# Antibody substitutions against AAR022Wp

The target is AAR022Wp from Saccharomycetaceae.

Target sequence: MTEEPVTKKKRVEGRDGVRPSPTADEPGMPRSTLYISNLNDQVKISTLRTNLYLLFSTFGEVLRIAMSPKLRGQAFVVLSTVDEANLAMISLKDESFFGKPLRIQFSKSDMKEV

Starting antibody Fv, numbered sequentially along each chain: VH: EVKLVESGGGLVQPGGSLSLSCAASGFDFDTSLKTWVRQPPGKALEWLALIDEHGEGLTTEYSASVKGRFTISRDNSQSILYLQMNALRAEDSATYYCTRPDRQYDLKWYWGQGTTLTVSS VL: DIQMTQSPASLSVSVGETVTITCRATKNNRNVLAWYQQKQGRSPQLLVYAASSLDDGVPSRFSGSGSGTQFSLRINSLQSEDFGNYYCQHHNHLPFTFGGGTKLEIK

Modelled complex:
């Protein structure tokens, strides 16, 4: 049985320099981007990123994981669908990750870029 | 069809070096996880190293048994995975497998046929 | 690090019997667990992935079960071609680890 070659994933482009005001927070709307917090910031970012990929990719296609040294203990995980993101959030609630429980939320509606 | 073909195994003296290659096809090489696993004769399988580029930047990770002596690398233009092995010891004698843990379509590991390294004085 | 304890280390059984091999993880692995068959001189052959999903072409007498930290591979109505080594493997988290193996001898 022949499968098509795997195509390269496209990166999700954020708008540089855009920071929306928090005055109109969304009422917790489901999204395909998850915000992860409470990560162990004594672990290298590269190690966290690969292990987040291993973990979240069991729920669907992970398009991007965004981390920054300036955002200690935090990450954004973009999955291809809202349903995949929702399943991951429900399944991984308080999962121990490098000795700390994960905190997972849908990303704010806005364009919080990483 | 995922294909992984290892080469470069052989006979090396203790303290020597050797580089293994793995020609890969049938998947998006650049963004896939890629690893090396070995199996000494008659013994269990052991994961050695992983290279990951699907996110921002390059990640390499190693098992404690080879960290500092082995280096995983790749040539994305040719879809070749490498394992540079230095300071070889008798206990490094094994069949070495190029593997791909798929996280895009399924959760299967894909294996090459292996290449054999013997470290002997 | 997740350790995988596989038991038994060896079995000697007759054709037609049912065999169960177990694999215990020291941590919850979210069912990212595979079972392999390996014949001498060959690469590992996938039997089961994601704890319970049978790979294409694998006979239905093989089945995987379990969740969390306890997993089993069951072979019903053992056939003579089933002898060899069997390994479990967890790959939810680095480092990836394999069970110590089970040598299945027929007879």
């Amino acid at each position: 049985m022949t499968e098509e070659p795997v195509t390269k994933k496209k990166r999700v482009e954020g708008r540089d320099g855009v920071r929306p005001s928090p005055t109109a927070d969304e009422p917790g709307m489901p999204r395909s981007t998850l915000y992860i917090s409470n990560l162990n910031d004594q672990v290298k970012i590269s190690t966290l990123r690969t292990n987040l990929y291993l973990l979240f990719s069991t729920f669907g296609e992970v398009l991007r994981i965004a981390m920054s040294p300036k955002l200690r203990g935090q990450a954004f995980v973009v999955l291809s669908t809202v349903d995949e993101a929702n399943l991951a959030m429900i399944s991984l609630k308080d999962e121990s990750f490098f000795g700390k429980p994960l905190r997972i939320q849908f990303s704010k509606s806005d364009m919080k870029e990483v | 069809e995922v294909k992984l073909v290892e080469s470069g195994g052989g006979l090396v003296q203790p303290g020597g070096s050797l580089s293994l290659s793995c020609a890969a096809s049938g998947f998006d090489f650049d963004t896939s996880l890629k690893t090396w696993v070995r199996q000494p004769p008659g013994k269990a399988l052991e994961w050695l190293a992983l290279i990951d580029e699907h996110g921002e930047g390059l990640t390499t990770e190693y098992s404690a048994s080879v960290k500092g002596r082995f280096t995983i690398s790749r040539d994305n233009s040719q879809s070749i995975l490498y394992l540079q092995m230095n300071a070889l010891r008798a206990e490094d004698s094994a069949t070495y497998y190029c593997t791909r843990p798929d996280r895009q379509y399924d959760l299967k590991w894909y294996w090459g046929q292996g290449t054999t390294l013997t470290v002997s004085s | 690090d997740i350790q995988m304890t596989q038991s038994p280390a060896s079995l000697s059984v007759s054709v037609g019997e049912t065999v169960t091999i177990t694999c215990r993880a020291t941590k919850n692995n979210r069912n990212v667990l595979a079972w392999y068959q390996q014949k001498q001189g060959r690469s590992p052959q996938l039997l089961v992935y994601a704890a319970s999903s049978l790979d294409d072409g694998v006979p239905s007498r093989f089945s995987g079960s379990g969740s969390g930290t306890q997993f089993s591979l069951r072979i019903n109505s053992l056939q003579s071609e089933d002898f060899g080594n069997y390994y479990c493997q967890h790959h939810n988290h680095l480092p990836f680890t394999f069970g110590g193996g089970t040598k299945l001898e027929i007879k």

All structures here are computer models, and all binding effects are predicted from them rather than measured.

## Heavy-chain D52I and E56N

Problem: Heavy-chain D52 hydrogen-bonds to and rests against target T50, while heavy-chain E56 forms a salt bridge with target R64 and a backbone hydrogen bond to R49. What do D52I and E56N do together?

Solution: The variant is predicted to bind far more weakly, with no reliable placement on the target. Isoleucine's side chain cannot hydrogen-bond and asparagine has no charge, so either change could contribute.

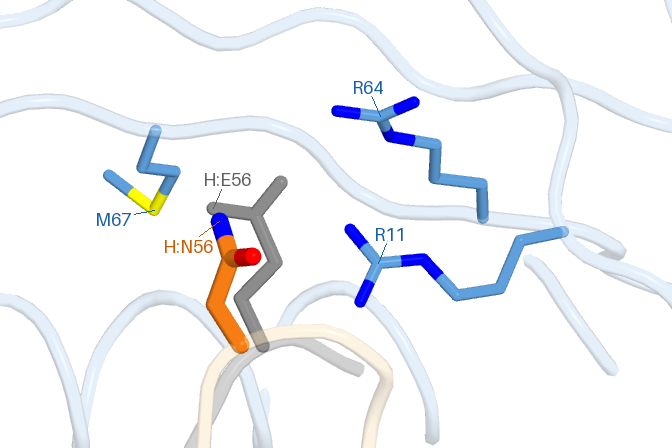
Heavy-chain E56N overlaid on the earlier pose near target R11, R64 and M67, with the old side chain gray, the new one orange and target residues blue. These views use one predicted model apiece and draw its polar contacts as dashes; the text follows the consensus of the predictions, so the two can differ.

## Light-chain R30S and L94Y

Problem: Light-chain R30 contacts target L92, hydrogen-bonds to the S91 backbone and pairs with E95. Light-chain L94 lies against target L54 and makes a backbone hydrogen bond to N51. How do R30S and L94Y fare?

Solution: Predicted binding falls sharply, and the pose is uncertain. Serine may be too short, or tyrosine too bulky.

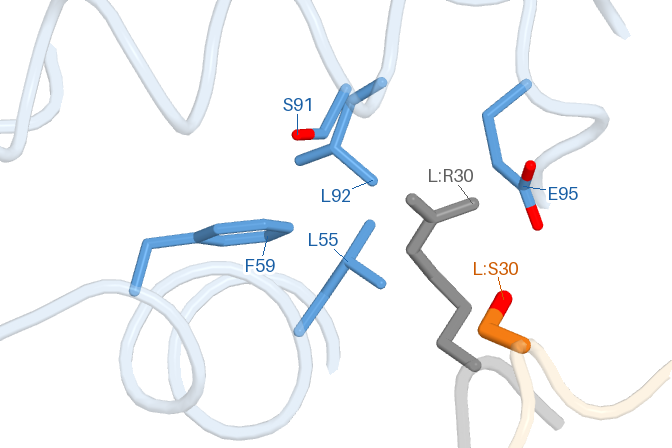
Light-chain R30S overlaid on the earlier pose near target L55, F59, S91, L92 and E95.

## Heavy-chain G57P and light-chain R30K

Problem: Heavy-chain G57 grazes target R49, and light-chain R30 reaches target S91, L92 and E95. What follows from G57P with R30K?

Solution: Much weaker binding is predicted, without a dependable pose. Lysine keeps the charge but changes the hydrogen-bonding geometry, while proline may distort CDR-H2.

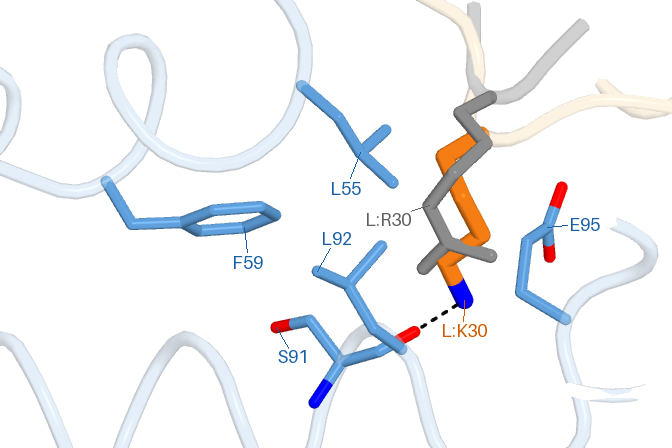
Light-chain R30K with target L55, F59, S91, L92 and E95.

## Heavy-chain E56G

Problem: What happens when E56G alone removes the heavy-chain glutamate that bonds to target R49 and R64?

Solution: The variant is predicted to bind about as tightly as the current lead. Glycine makes no lasting target contact, suggesting that the salt bridge adds little. The starting design remains the lead.

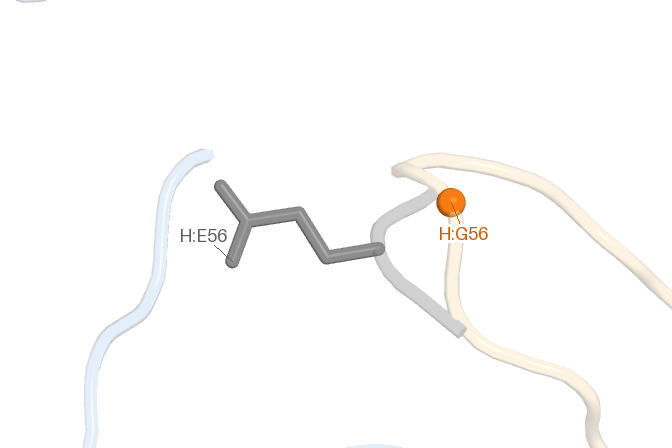
Heavy-chain E56G, with the old binder overlaid on the new pose and no target residue close enough to draw.

## Heavy-chain G57K and R103S

Problem: Heavy-chain G57 only brushes target R49. Heavy-chain R103, in CDR-H3, lies along target Y53, L54 and S57 and hydrogen-bonds to the L54 backbone. What do G57K and R103S change?

Solution: This pair is predicted to bind much more weakly, and its placement is unresolved. Serine probably cannot span arginine's contacts, though losing a flexible glycine could also matter.

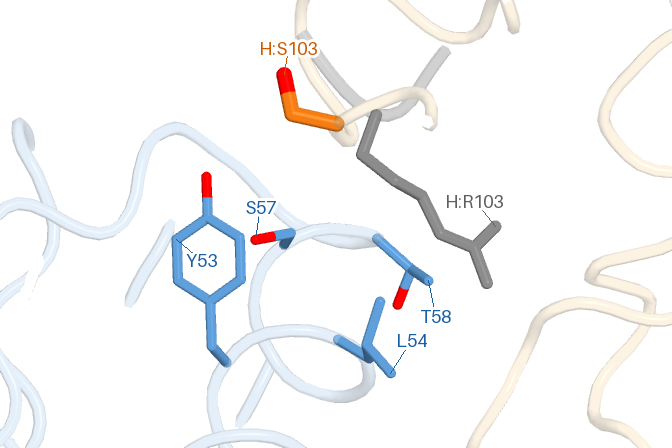
Heavy-chain R103S with target Y53, L54, S57 and T58.

## Light-chain F96Y

Problem: Light-chain F96, in CDR-L3, presses against target L54. What is the effect of F96Y, which adds one hydroxyl?

Solution: That addition yields far weaker predicted binding and no trustworthy pose. The snug, nonpolar contact may leave the hydroxyl without room or a bonding partner.

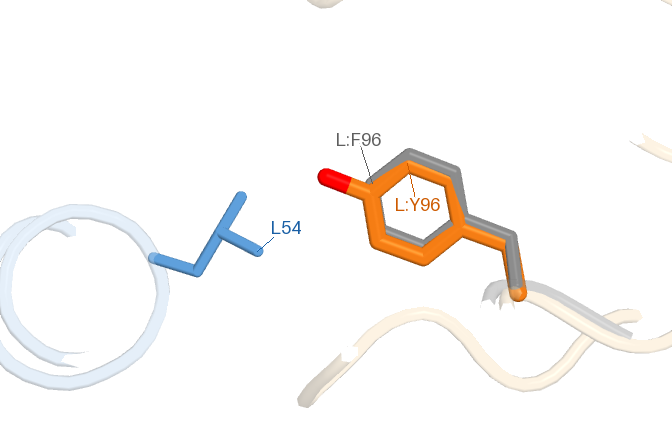
Light-chain F96Y overlaid on the earlier pose beside target L54.

## Heavy-chain E56N and light-chain L94S

Problem: Heavy-chain E56 bonds to target R49 and R64, and light-chain L94 contacts target N51 and L54. How does E56N perform with L94S?

Solution: The antibody is predicted to bind far more weakly, with no clear docking position. Since glycine is tolerated at heavy-chain 56, suspicion falls on the lost leucine, although asparagine is untested alone.

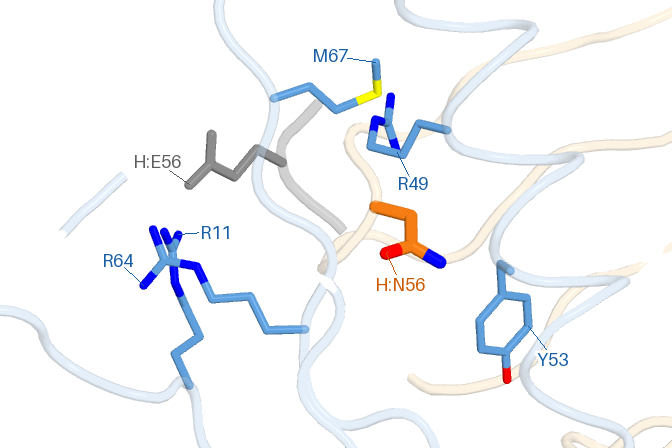
Heavy-chain E56N overlaid on the earlier pose near target R11, R49, Y53, R64 and M67.

## Light-chain L94A

Problem: Light-chain L94 meets target N51 through a backbone hydrogen bond and L54 through packing. What does L94A do by itself?

Solution: Predicted binding drops steeply, leaving the pose in doubt. Alanine retains the backbone, so the side chain probably matters. Alongside the serine and tyrosine variants, this suggests that leucine's size and shape suit target L54.

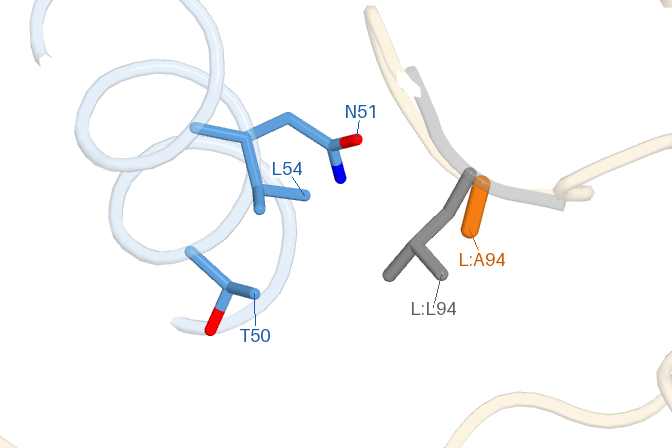
Light-chain L94A with target T50, N51 and L54.

## Heavy-chain L33I and light-chain F96W

Problem: Heavy-chain L33 sits against target Y53, and light-chain F96 against target L54. What comes of L33I plus F96W?

Solution: This step is predicted to bind much more weakly, and no convincing pose emerges. Tryptophan, like tyrosine, may overfill phenylalanine's space, but isoleucine's different branching could contribute.

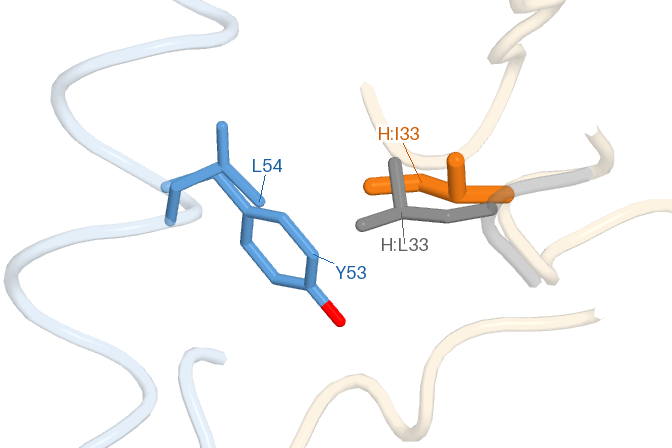
Heavy-chain L33I overlaid on the earlier pose near target Y53 and L54.

## Light-chain V32A and N92L

Problem: Light-chain V32 rests on target T58, while light-chain N92 skims target L54, L55 and T58. How do V32A and N92L compare with the current lead?

Solution: The pair is predicted to bind more tightly and becomes the current lead. The new leucine settles against target L55 and T58, while alanine only grazes T58. Leucine plausibly suits this largely nonpolar patch, and alanine may make room, but their effects are not separated. Light-chain R30 also trades its contact with target L92 for a hydrogen bond to T58, and heavy-chain Y105 meets target K9.

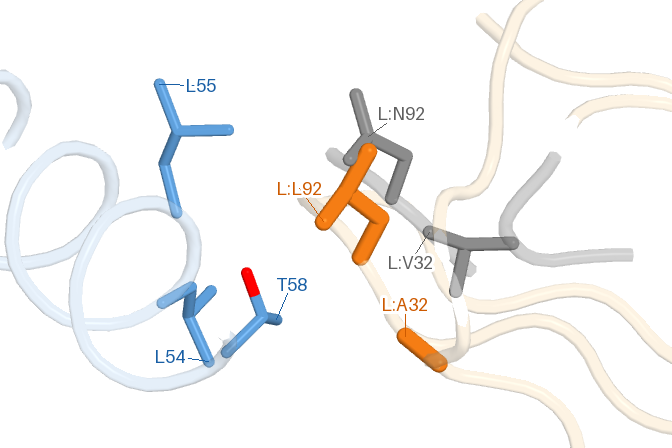
Light-chain N92L and V32A with target L54, L55 and T58.

## Light-chain H93I

Problem: Light-chain H93 makes only glancing contact with target N51 and L54. What does H93I do?

Solution: Tighter binding is predicted, so the substitution joins the current lead. Isoleucine nestles against target L55, probably covering that leucine better than polar histidine can. The gain comes even though heavy-chain Y105 loses its contact with target K9.

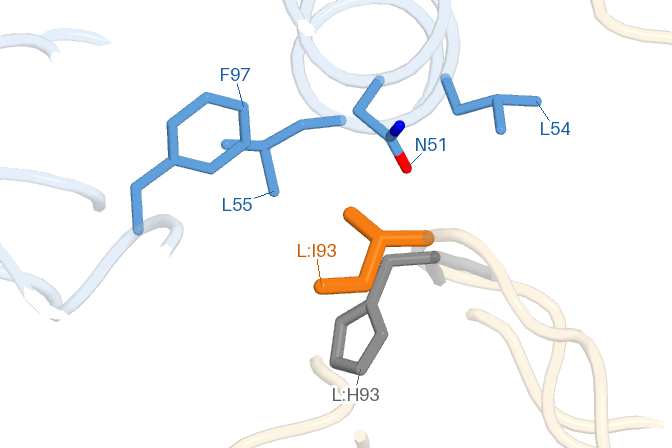
Light-chain H93I with target N51, L54, L55 and F97.

## Heavy-chain Y105T and light-chain L92F

Problem: Heavy-chain Y105 now just brushes target R11, and light-chain L92 lies against target L55. What happens with Y105T and L92F?

Solution: Predicted binding is essentially unchanged, and neither substitution is kept. Threonine has no stable target contact, while phenylalanine still covers target L55, suggesting that either hydrophobic residue can serve. Light-chain K27 gains a salt bridge to target E95 and a hydrogen bond to the S96 backbone, without evident net benefit.

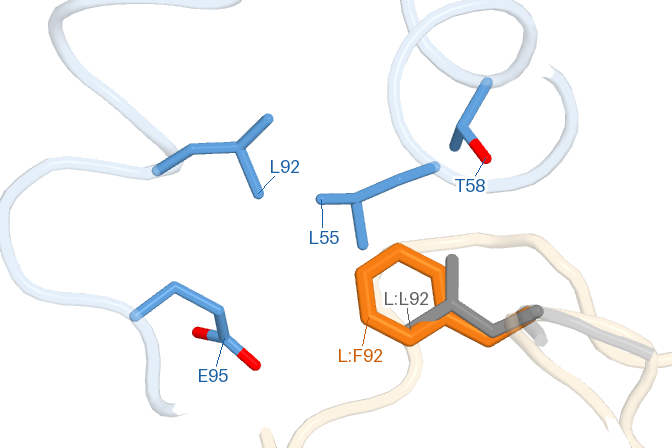
Light-chain L92F with target L55, T58, L92 and E95.

## Heavy-chain T59I and D106Y

Problem: Heavy-chain T59 leans on target S46, whereas heavy-chain D106 has no consistent target contact. How do T59I and D106Y fare?

Solution: The variant is predicted to bind far more weakly and cannot be placed reliably. Isoleucine removes a hydroxyl beside polar target residues, and tyrosine might reshape CDR-H3. The contacts do not settle the cause.

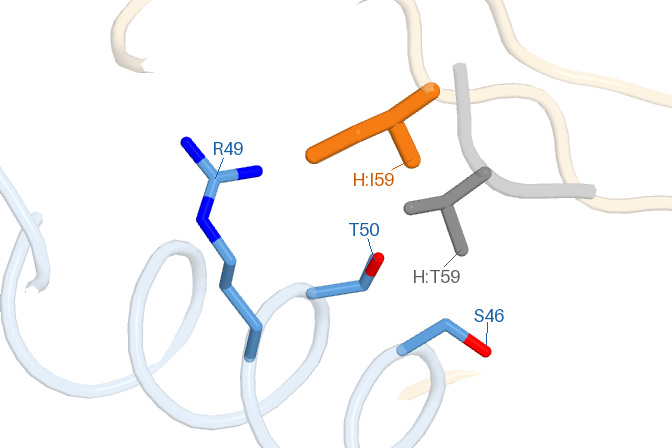
Heavy-chain T59I with target S46, R49 and T50.

## Heavy-chain D28T and light-chain R30F

Problem: Heavy-chain D28 makes no sustained target contact. Light-chain R30 now hydrogen-bonds to target T58 and lies against F59. What do D28T and R30F bring?

Solution: Together they are predicted to bind more tightly, and both enter the current lead. Threonine likewise has no lasting contact, while phenylalanine fits against target F59, S91, L92 and E95. A broad ring may cover this patch better than the arginine, lysine or serine tried there, though no step changes this position alone.

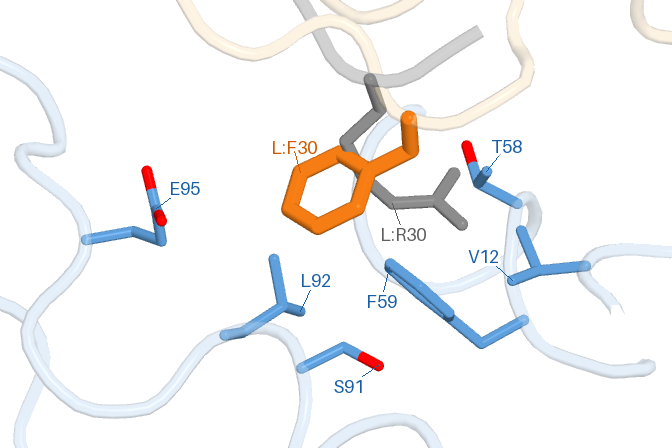
Light-chain R30F with target V12, T58, F59, S91, L92 and E95.

## What this target wants

The best design carries heavy-chain D28T and light-chain R30F, V32A, N92L and H93I. It is predicted to bind far more tightly than the start, and its modelled interface is well defined.

Final sequence: VH: EVKLVESGGGLVQPGGSLSLSCAASGFTFDTSLKTWVRQPPGKALEWLALIDEHGEGLTTEYSASVKGRFTISRDNSQSILYLQMNALRAEDSATYYCTRPDRQYDLKWYWGQGTTLTVSS VL: DIQMTQSPASLSVSVGETVTITCRATKNNFNALAWYQQKQGRSPQLLVYAASSLDDGVPSRFSGSGSGTQFSLRINSLQSEDFGNYYCQHHLILPFTFGGGTKLEIK

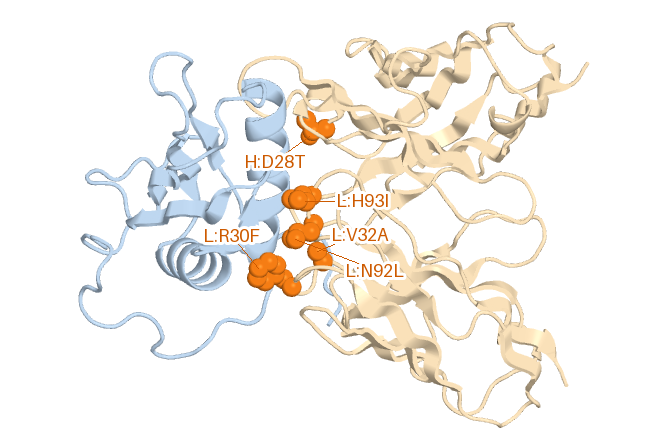
The final complex, with the target pale blue, the binder pale orange and side chains that differ from the start as orange spheres.

The predictions favor close hydrophobic coverage of the target's helical face. Light-chain L94 and F96 cover target L54, with isoleucine at light-chain 93 and leucine or phenylalanine at 92 covering L55. Phenylalanine at light-chain 30 extends that coverage to target F59 and L92.

The favored designs also keep heavy-chain L33 and H54 against target Y53, and the long heavy-chain R103 along Y53, L54 and S57. Polar heavy-chain D52, T59 and E61 supply hydrogen bonds to target S46, T47 and T50. The salt bridge from heavy-chain E56 appears dispensable.

The clearest predicted penalties come from shrinking light-chain L94 or adding a hydroxyl to light-chain F96. Paired substitutions also counsel caution about replacing heavy-chain G57, shortening heavy-chain R103, or making heavy-chain D52 or T59 hydrophobic.